# Editing a nanobody against a Streptomyces DUF35 domain-containing protein

The target, a DUF35 domain-containing protein from Streptomyces (possibly one domain of it): MLGTARDEQPGDILLFQRCHWCGTAMYQRLLCPVCQGSDLRTESSTGSGIVRHSTVIHRNTPAARNVSLIEMTEGFTVRGRVMGSPAAIHSGDRVQLSTAQDPVRRQPVFQLVDGPYGGWG

The starting nanobody, numbered sequentially along the chain: QVQLQESGGGLVQAGGSLRLSCAASAAVSDMSAYGWYRQAPGKERAAAAAADGDGLTTAADSVKGRFTISRDNAKNTVYLQMNSLKPEDTAVYYCAALFYSDPGRLYWGQGTQVTVSS

A model of the two together, with the target as the first chain:
């Protein structure tokens, strides 16, 4: 039952492609990188992922930001940004999609997700 | 609705070169992926070459080293340069794209015939 849920915001869904023949998930590609198959289907991601690598751009300036490589639960990888201090972002951190495509860089934006011991983000 | 229109197909001798163009009714700089597919007589449509929005390219093994995909934002056009053409490259070639502004929809052109004679 029951709780009242707000409607999902349509711009917050990350779409990806899956190869019909080999099942490989991919992002922003028209050619399957594994089998070169052409039968690709668009799917919606749950938005859950894990930080695999994070790099700081313009470190030690007011323009400092991260570019993070996120492995999505569906098996594809995206470059995106994780909200918060770049120093707080570590390999293995769990993230959830906040915005599928930011208006400036057209890349996904993620939030850090609480761990079992009360992490927050 | 975005429209894609191919041009540059035709008859060419084996070993020759041809450049296909794909004009778009929306900015090609908004393409998050773009590519060329081909359909040979009696076969299913297959991807030939593709690129992402950052310009990272891939190609099918059968055309690797011979076909080069590119994008020219100033001319608002995607190209396929085809070198060292073989009779097996005979097909209808289709431009295809995904756009950042419409990320779930794959757009297709009408196709242009390429015929490679021996």

All structures and binding effects here are computed, and would need experiments to confirm them.

1. The first variant changes A to I at position 33 in CDR1 and T to N at position 58 in CDR2, and the predicted verdict is strongly destabilizing for binding. In the starting design, our template, A33 rests against target Q28 and L30, while T58 only grazes target L31. The variant cannot be placed reliably on the target. Isoleucine may crowd the site, but its effect cannot be separated from that of the asparagine. The template stays.

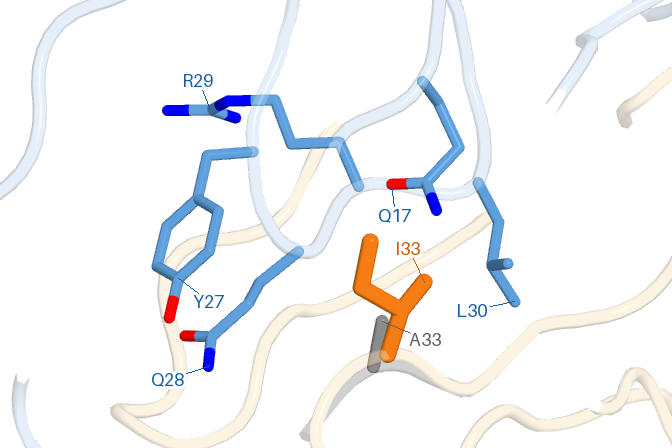
A to I at position 33, laid onto the template's pose near target Q28, R29 and L30, with the old side chain gray, the new one orange and target residues blue. Only one of the repeated predictions is pictured each time, with dashes for its possible hydrogen bonds; the discussion ignores those that don't recur across predictions.

2. With D to T at position 30 and S to L at position 32, both in CDR1, the modelled variant looks like a far worse binder than the template. Binder D30 forms a salt bridge with target R106, and binder S32 lies against target Q28. Threonine gives up the charge and leucine adds bulk, so either could be why no convincing complex emerges. Neither edit is kept.

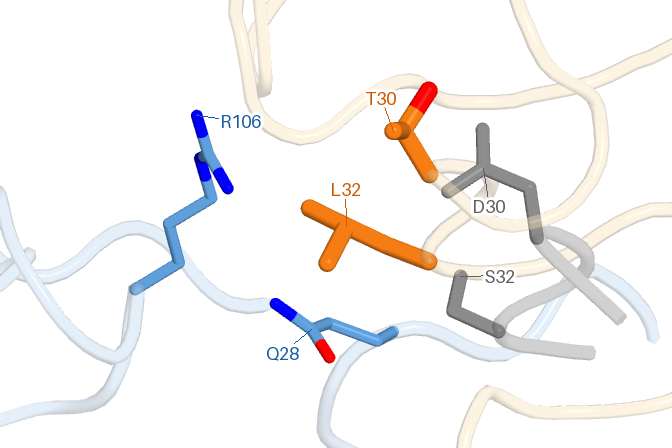
D to T at position 30 and S to L at position 32, with target Q28 and R106.

3. Following L to V at position 98 in CDR3, the complex is predicted to be much less stable. The template's leucine makes a hydrophobic contact with target L30, and with valine the binder finds no dependable position. Valine is also nonpolar but is a carbon shorter and branches nearer the backbone, which suggests that reach and shape matter here. L98 stays.

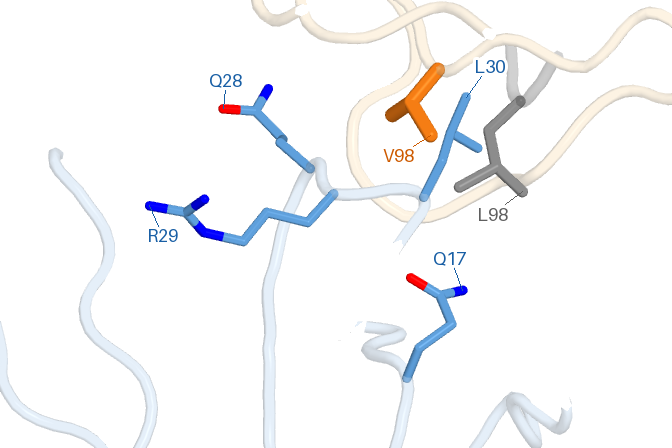
L to V at position 98, with target Q17, Q28, R29 and L30.

4. Changing D to Y at position 30 probably gives a much worse binder, going by the calculation. Tyrosine can form hydrogen bonds, but it has no negative charge to pair with target R106 as the aspartate does. Losing that salt bridge is the likely cause, though the variant's placement is too uncertain to exclude a clash from the ring. The template keeps D30.

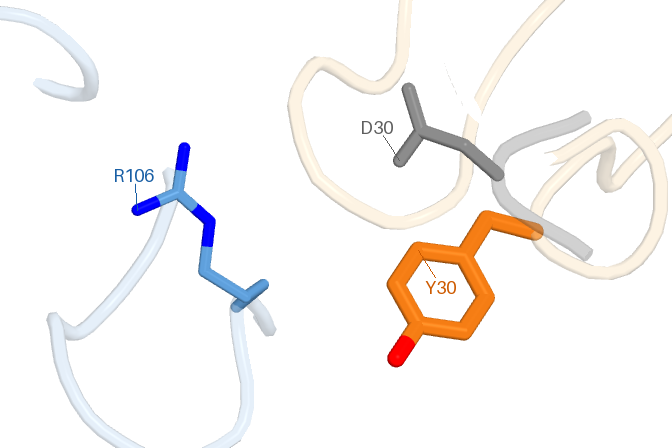
D to Y at position 30, with target R106.

5. With A to P at position 33, the nanobody is expected to bind the target about as before. Proline keeps alanine's contacts with target Q28 and L30 and also reaches target R29, while binder P103 in CDR3 loses its contact with target L15. The compact ring seems to fit, and the gain and loss may cancel. The edit is not carried forward.

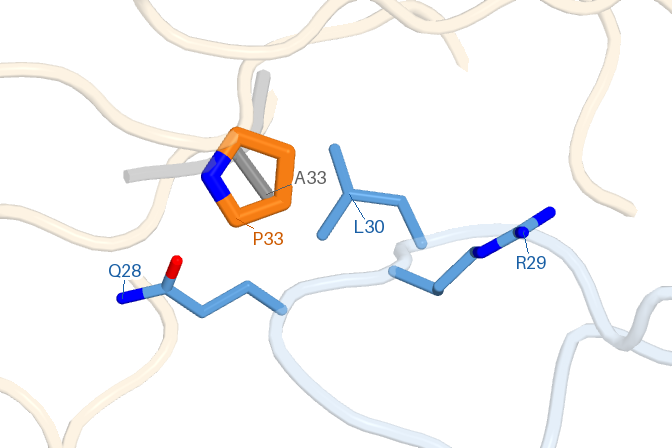
A to P at position 33, with target Q28, R29 and L30.

6. According to the prediction, M to F at position 31 in CDR1 together with L to H at position 98 makes the binder far worse at holding the target. Binder M31 has no consistent target contact, whereas L98 leans on target L30. No reliable arrangement is found for the variant. A polar histidine is plausibly a poor partner for the target's leucine, although phenylalanine could also disturb CDR1 from within. Both edits are dropped.

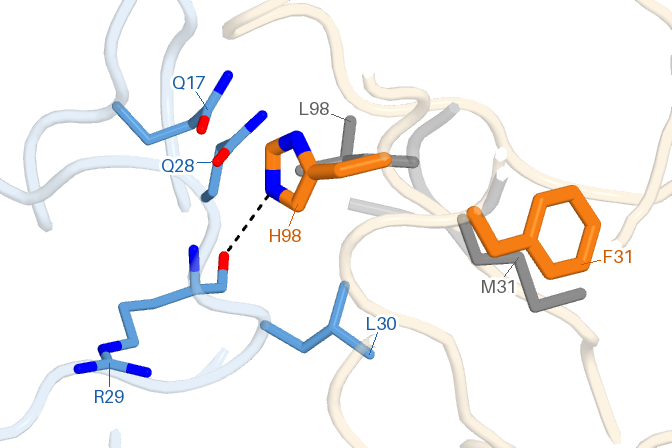
M to F at position 31 and L to H at position 98, with target Q17, Q28, R29 and L30.

7. For L to Y at position 98, the computed verdict is heavily destabilizing for binding. A long, flat side chain with a polar tip replaces the leucine that meets target L30, and the binding geometry becomes uncertain. Taken with valine, this suggests a closely fitted spot that tolerates neither a shorter side chain nor a bulkier one. The template is unchanged.

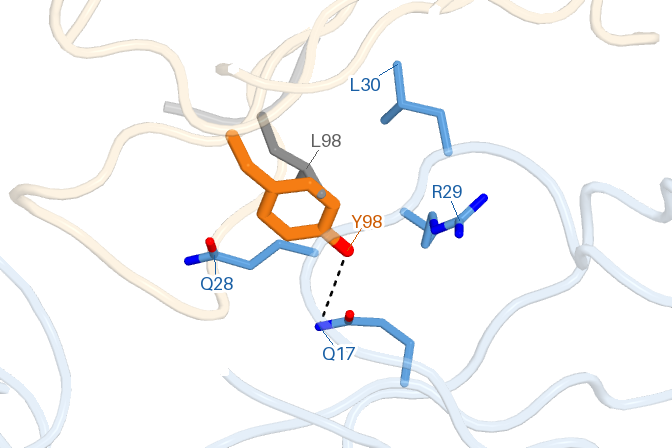
L to Y at position 98, with target Q17, Q28, R29 and L30.

8. The variant with A to F at position 33 looks, in the prediction, like a worse binder than the template. Alanine sets just a methyl group against target Q28 and L30, and a phenyl ring may need more room than they leave. There is no trustworthy complex in which to check this, or to see why the loss is milder than the earlier ones. The edit is set aside.

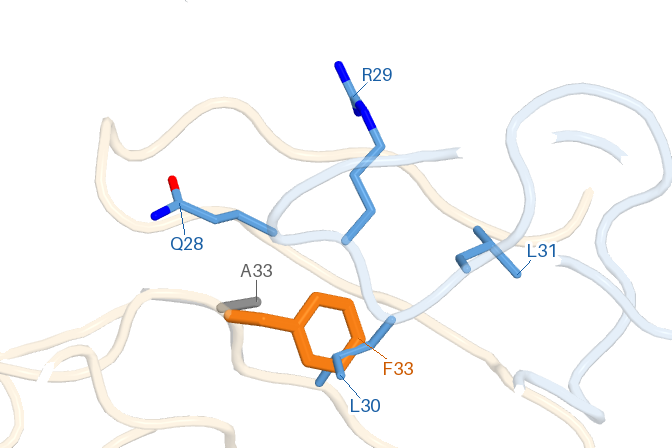
A to F at position 33, laid onto the template's pose beside target Q28, R29, L30 and L31.

9. After D to L at position 30, the modelled complex is far less stable. Leucine branches much as aspartate does but cannot form the salt bridge to target R106, and the binder has no well-defined place on the target. Tyrosine and leucine have now each been tried alone with the same result, which points to the missing negative charge as the common cause. D30 is retained.

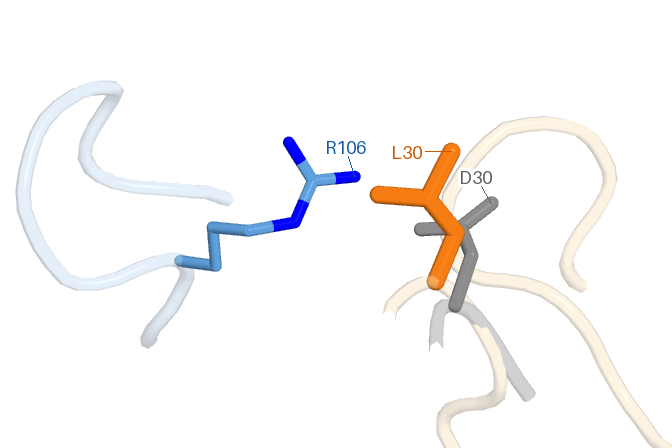
D to L at position 30, with target R106.

10. Combining A to M at position 33 with Y to I at position 34, both in CDR1, probably makes a much worse binder, as computed. Binder A33 sits against target Q28 and L30, while Y34 only brushes that leucine. Methionine may be too long, or the tyrosine may help support the loop, and without a credible bound structure the two explanations stay open. Neither edit enters the template.

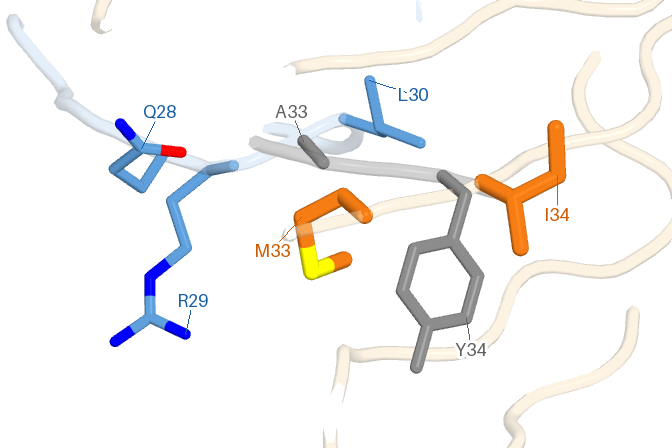
A to M at position 33 and Y to I at position 34, with target Q28, R29 and L30.

11. Carrying D to E at position 54 in CDR2 and L to G at position 106 in CDR3, the nanobody is predicted to bind more readily. D54 has no lasting target contact, but E54 forms salt bridges with target R79 and R105 and a hydrogen bond to target Q107. The extra methylene presumably brings the carboxylate within reach of this basic patch. Binder position 106 only skims target L30, before and after. Elsewhere, binder D52 gains a salt bridge with target R79, and framework R45 settles against target L31. The glutamate offers the more visible explanation, but neither edit is tested alone. This variant becomes the template, with both edits.

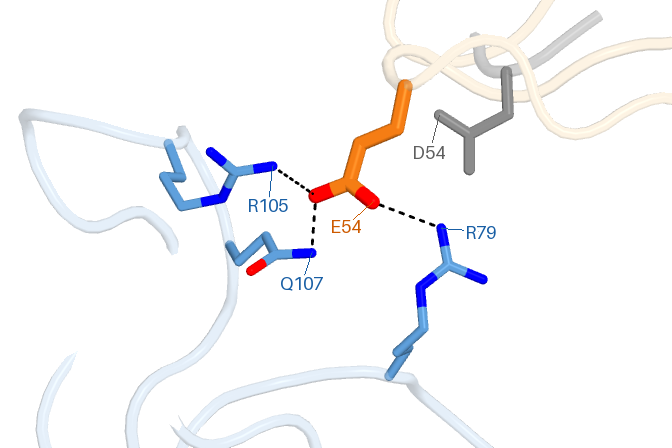
D to E at position 54, with target R79, R105 and Q107.

12. By the prediction, A to V at position 33 makes the binder better at holding the target. In the current template, alanine rests on target Q28, and valine has the same partner, so the contacts alone do not explain the gain. Valine may fill the space more snugly while staying compact, which would fit the tolerance of proline and the setbacks in variants with larger residues. V33 joins E54 and G106 in the template.

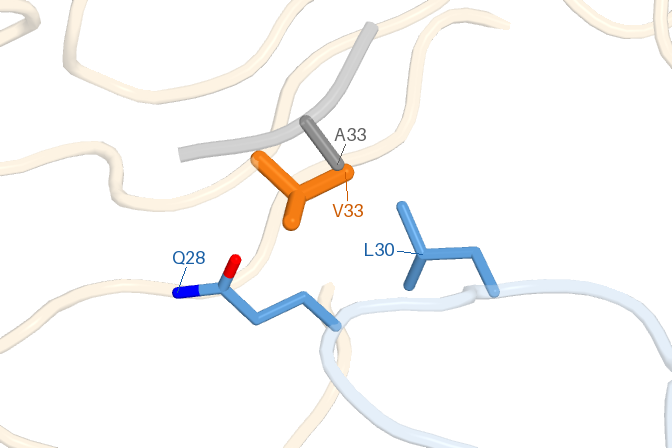
A to V at position 33, with target Q28 and L30.

13. For Y to R at position 100 in CDR3, the predicted effect is strongly destabilizing for binding. Y100 lies against target Q101 and R106 and has a backbone hydrogen bond with Q101. Arginine still touches R106, but it loses the Q101 contacts and puts one positive charge beside another. The salt bridge from binder D30 to R106 disappears too, so repulsion may be unsettling CDR1's hold as well as CDR3's. Y100 stays.

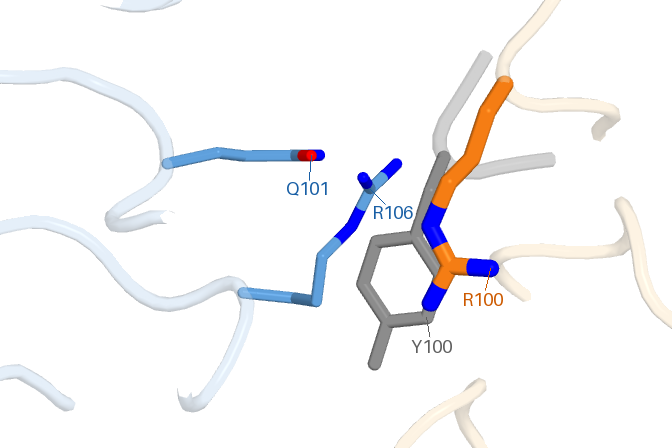
Y to R at position 100, with target Q101 and R106.

14. The variant with S to T at position 32 and V to L at position 33 is modelled as a far worse binder than the template. S32 is only marginally in contact with target Q28, and T32 gains a hydrogen bond to it. Meanwhile, L33 leaves valine's spot on Q28 for target R29 and L30. Leucine may be too large for that spot, though threonine could share the blame. The new hydrogen bond does not rescue the pair, and both edits are discarded.

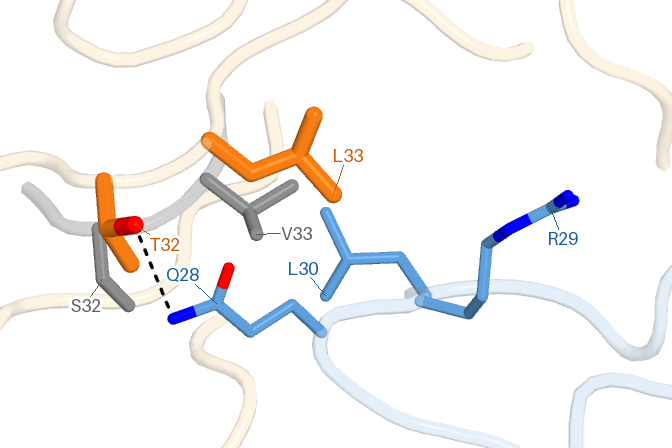
S to T at position 32 and V to L at position 33, with target Q28, R29 and L30.

15. Following L to D at position 98 and Y to L at position 107, both in CDR3, the complex is expected to be much less stable. The binder shifts: where L98 lies against target Q28 and L30, D98 touches and hydrogen bonds to target S85. Binder position 107 loses its faint contact with target L30, and binder G104 loses its backbone hydrogen bond to target T42. A carboxylate probably suits the leucine's nonpolar site badly, although the two edits are not separated. The template stands.

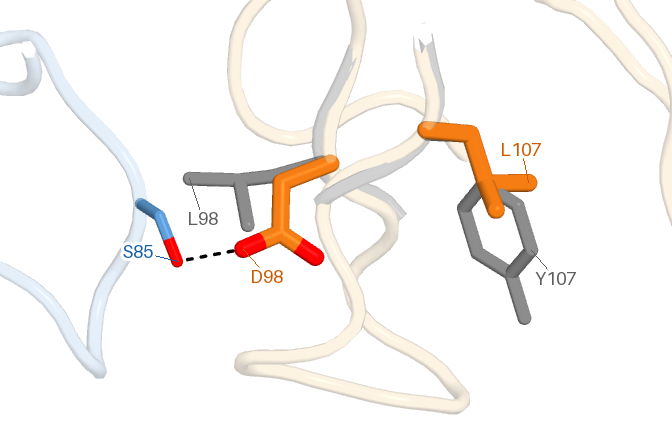
L to D at position 98 and Y to L at position 107, with the template laid onto the new pose near target S85.

16. Changing S to Y at position 32 is computed to give what is probably a much worse binder. Tyrosine makes fuller contact with target Q28 than serine's glancing one, but the backbone hydrogen bond between binder Y100 and target Q101 is lost. The ring may gain its local packing at the cost of how CDR3 is seated. The template keeps S32.

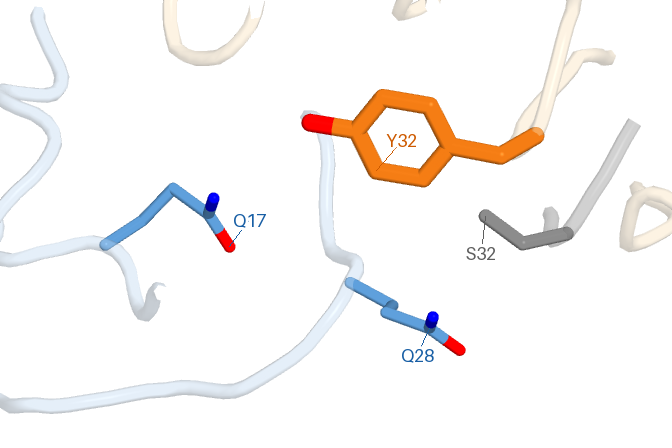
S to Y at position 32, with target Q17 and Q28.

17. With V to L at position 33 and A to R at position 97 in CDR3, the nanobody is predicted to bind far less readily. It adopts a different pose, with L33 against target M83 in place of valine's contact with Q28. A97 grazes target L30 in the template, whereas R97 finds no regular partner. Either larger side chain could dislodge the binder, although this is the second setback involving leucine at position 33. Neither edit is kept.

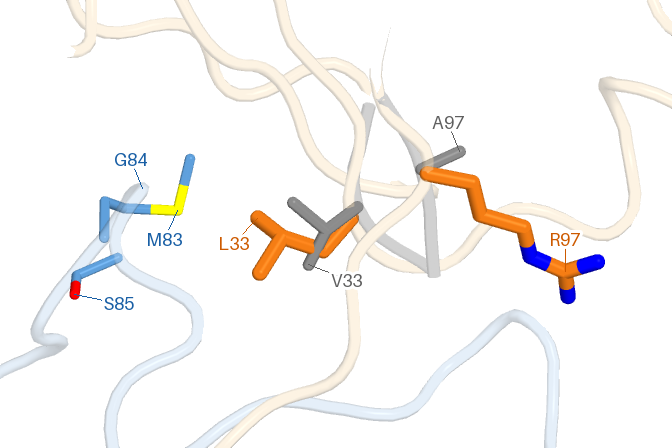
V to L at position 33 and A to R at position 97, with the template laid onto the new pose near target M83, G84 and S85.

18. According to the calculation, A to I at position 96 with Y to S at position 100, both in CDR3, leaves the binder much worse at holding the target. Binder A96 fits against target L30, and Y100 covers target Q101 and R106. Isoleucine could crowd the first site while serine removes the aromatic surface from the second, but the variant has no dependable bound structure to show which matters more. The template is retained.

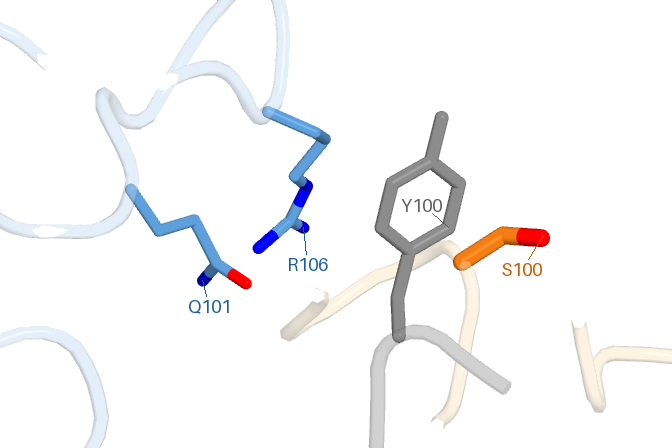
Y to S at position 100, with target Q101 and R106.

19. For G to D at position 106, the computed verdict is severely destabilizing for binding. The binder's glycine is just within touch of target L30, and with aspartate the complex is no longer well defined. Both leucine and glycine allow a bound pose here, so size alone is an unlikely explanation. More plausibly, a negative charge is costly beside the target's hydrophobic patch. G106 stays.

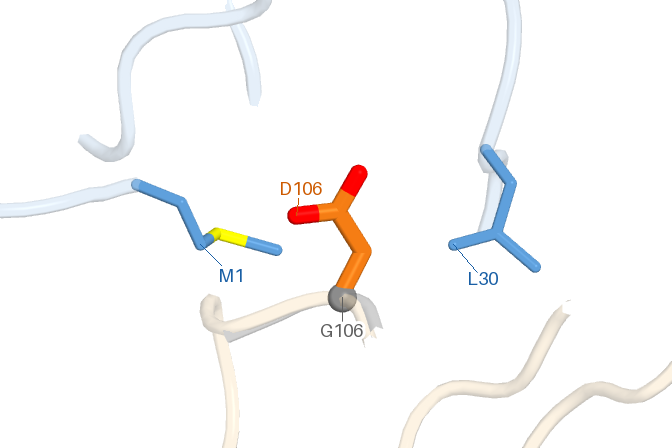
G to D at position 106, laid onto the template's pose with target M1 and L30.

The best design overall is variant 12, which carries A to V at position 33, D to E at position 54 and L to G at position 106. It is predicted to bind far better than the starting design, with moderate confidence in the modelled interface.

Its sequence: QVQLQESGGGLVQAGGSLRLSCAASAAVSDMSVYGWYRQAPGKERAAAAAADGEGLTTAADSVKGRFTISRDNAKNTVYLQMNSLKPEDTAVYYCAALFYSDPGRGYWGQGTQVTVSS

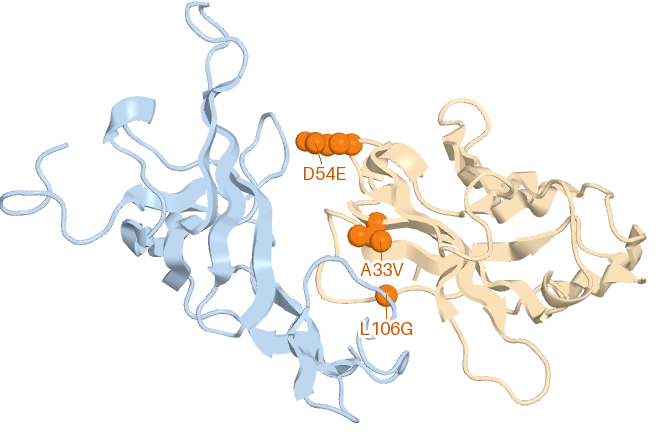
The whole final complex, with the target pale blue, the binder pale orange and the side chains that differ from the start as orange spheres.

The predictions favor a binder that fits closely around target Q28, L30 and L31. That means leucine at binder position 98 and a compact nonpolar residue at 33, where valine is the best of those tried. Binder A96 and framework Y37, R45 and W108 complete this surface, although the framework residues are never varied. Around target R106, the preference is for aspartate at binder position 30 and tyrosine at 100, which also engages target Q101. Further along CDR3, P103 rests on target L15 and G104 makes a backbone hydrogen bond to target T42. Binder R105 lies near target R6, a pairing of like charges whose cost is untested.

Glutamate at binder position 54 and glycine at 106 are favored as a pair. The glutamate can reach target R79 and R105, but those salt bridges are not among the final model's main contacts, so they are a less certain anchor.

The predictions argue against removing the negative charge at binder position 30, adding bulk at 32, going larger than valine at 33 or replacing the leucine at 98. They also disfavor a positive charge at 100 and a negative one at 106. An added contact is no guarantee of better predicted binding, particularly when it displaces those already made with target Q28, L30, Q101 and R106.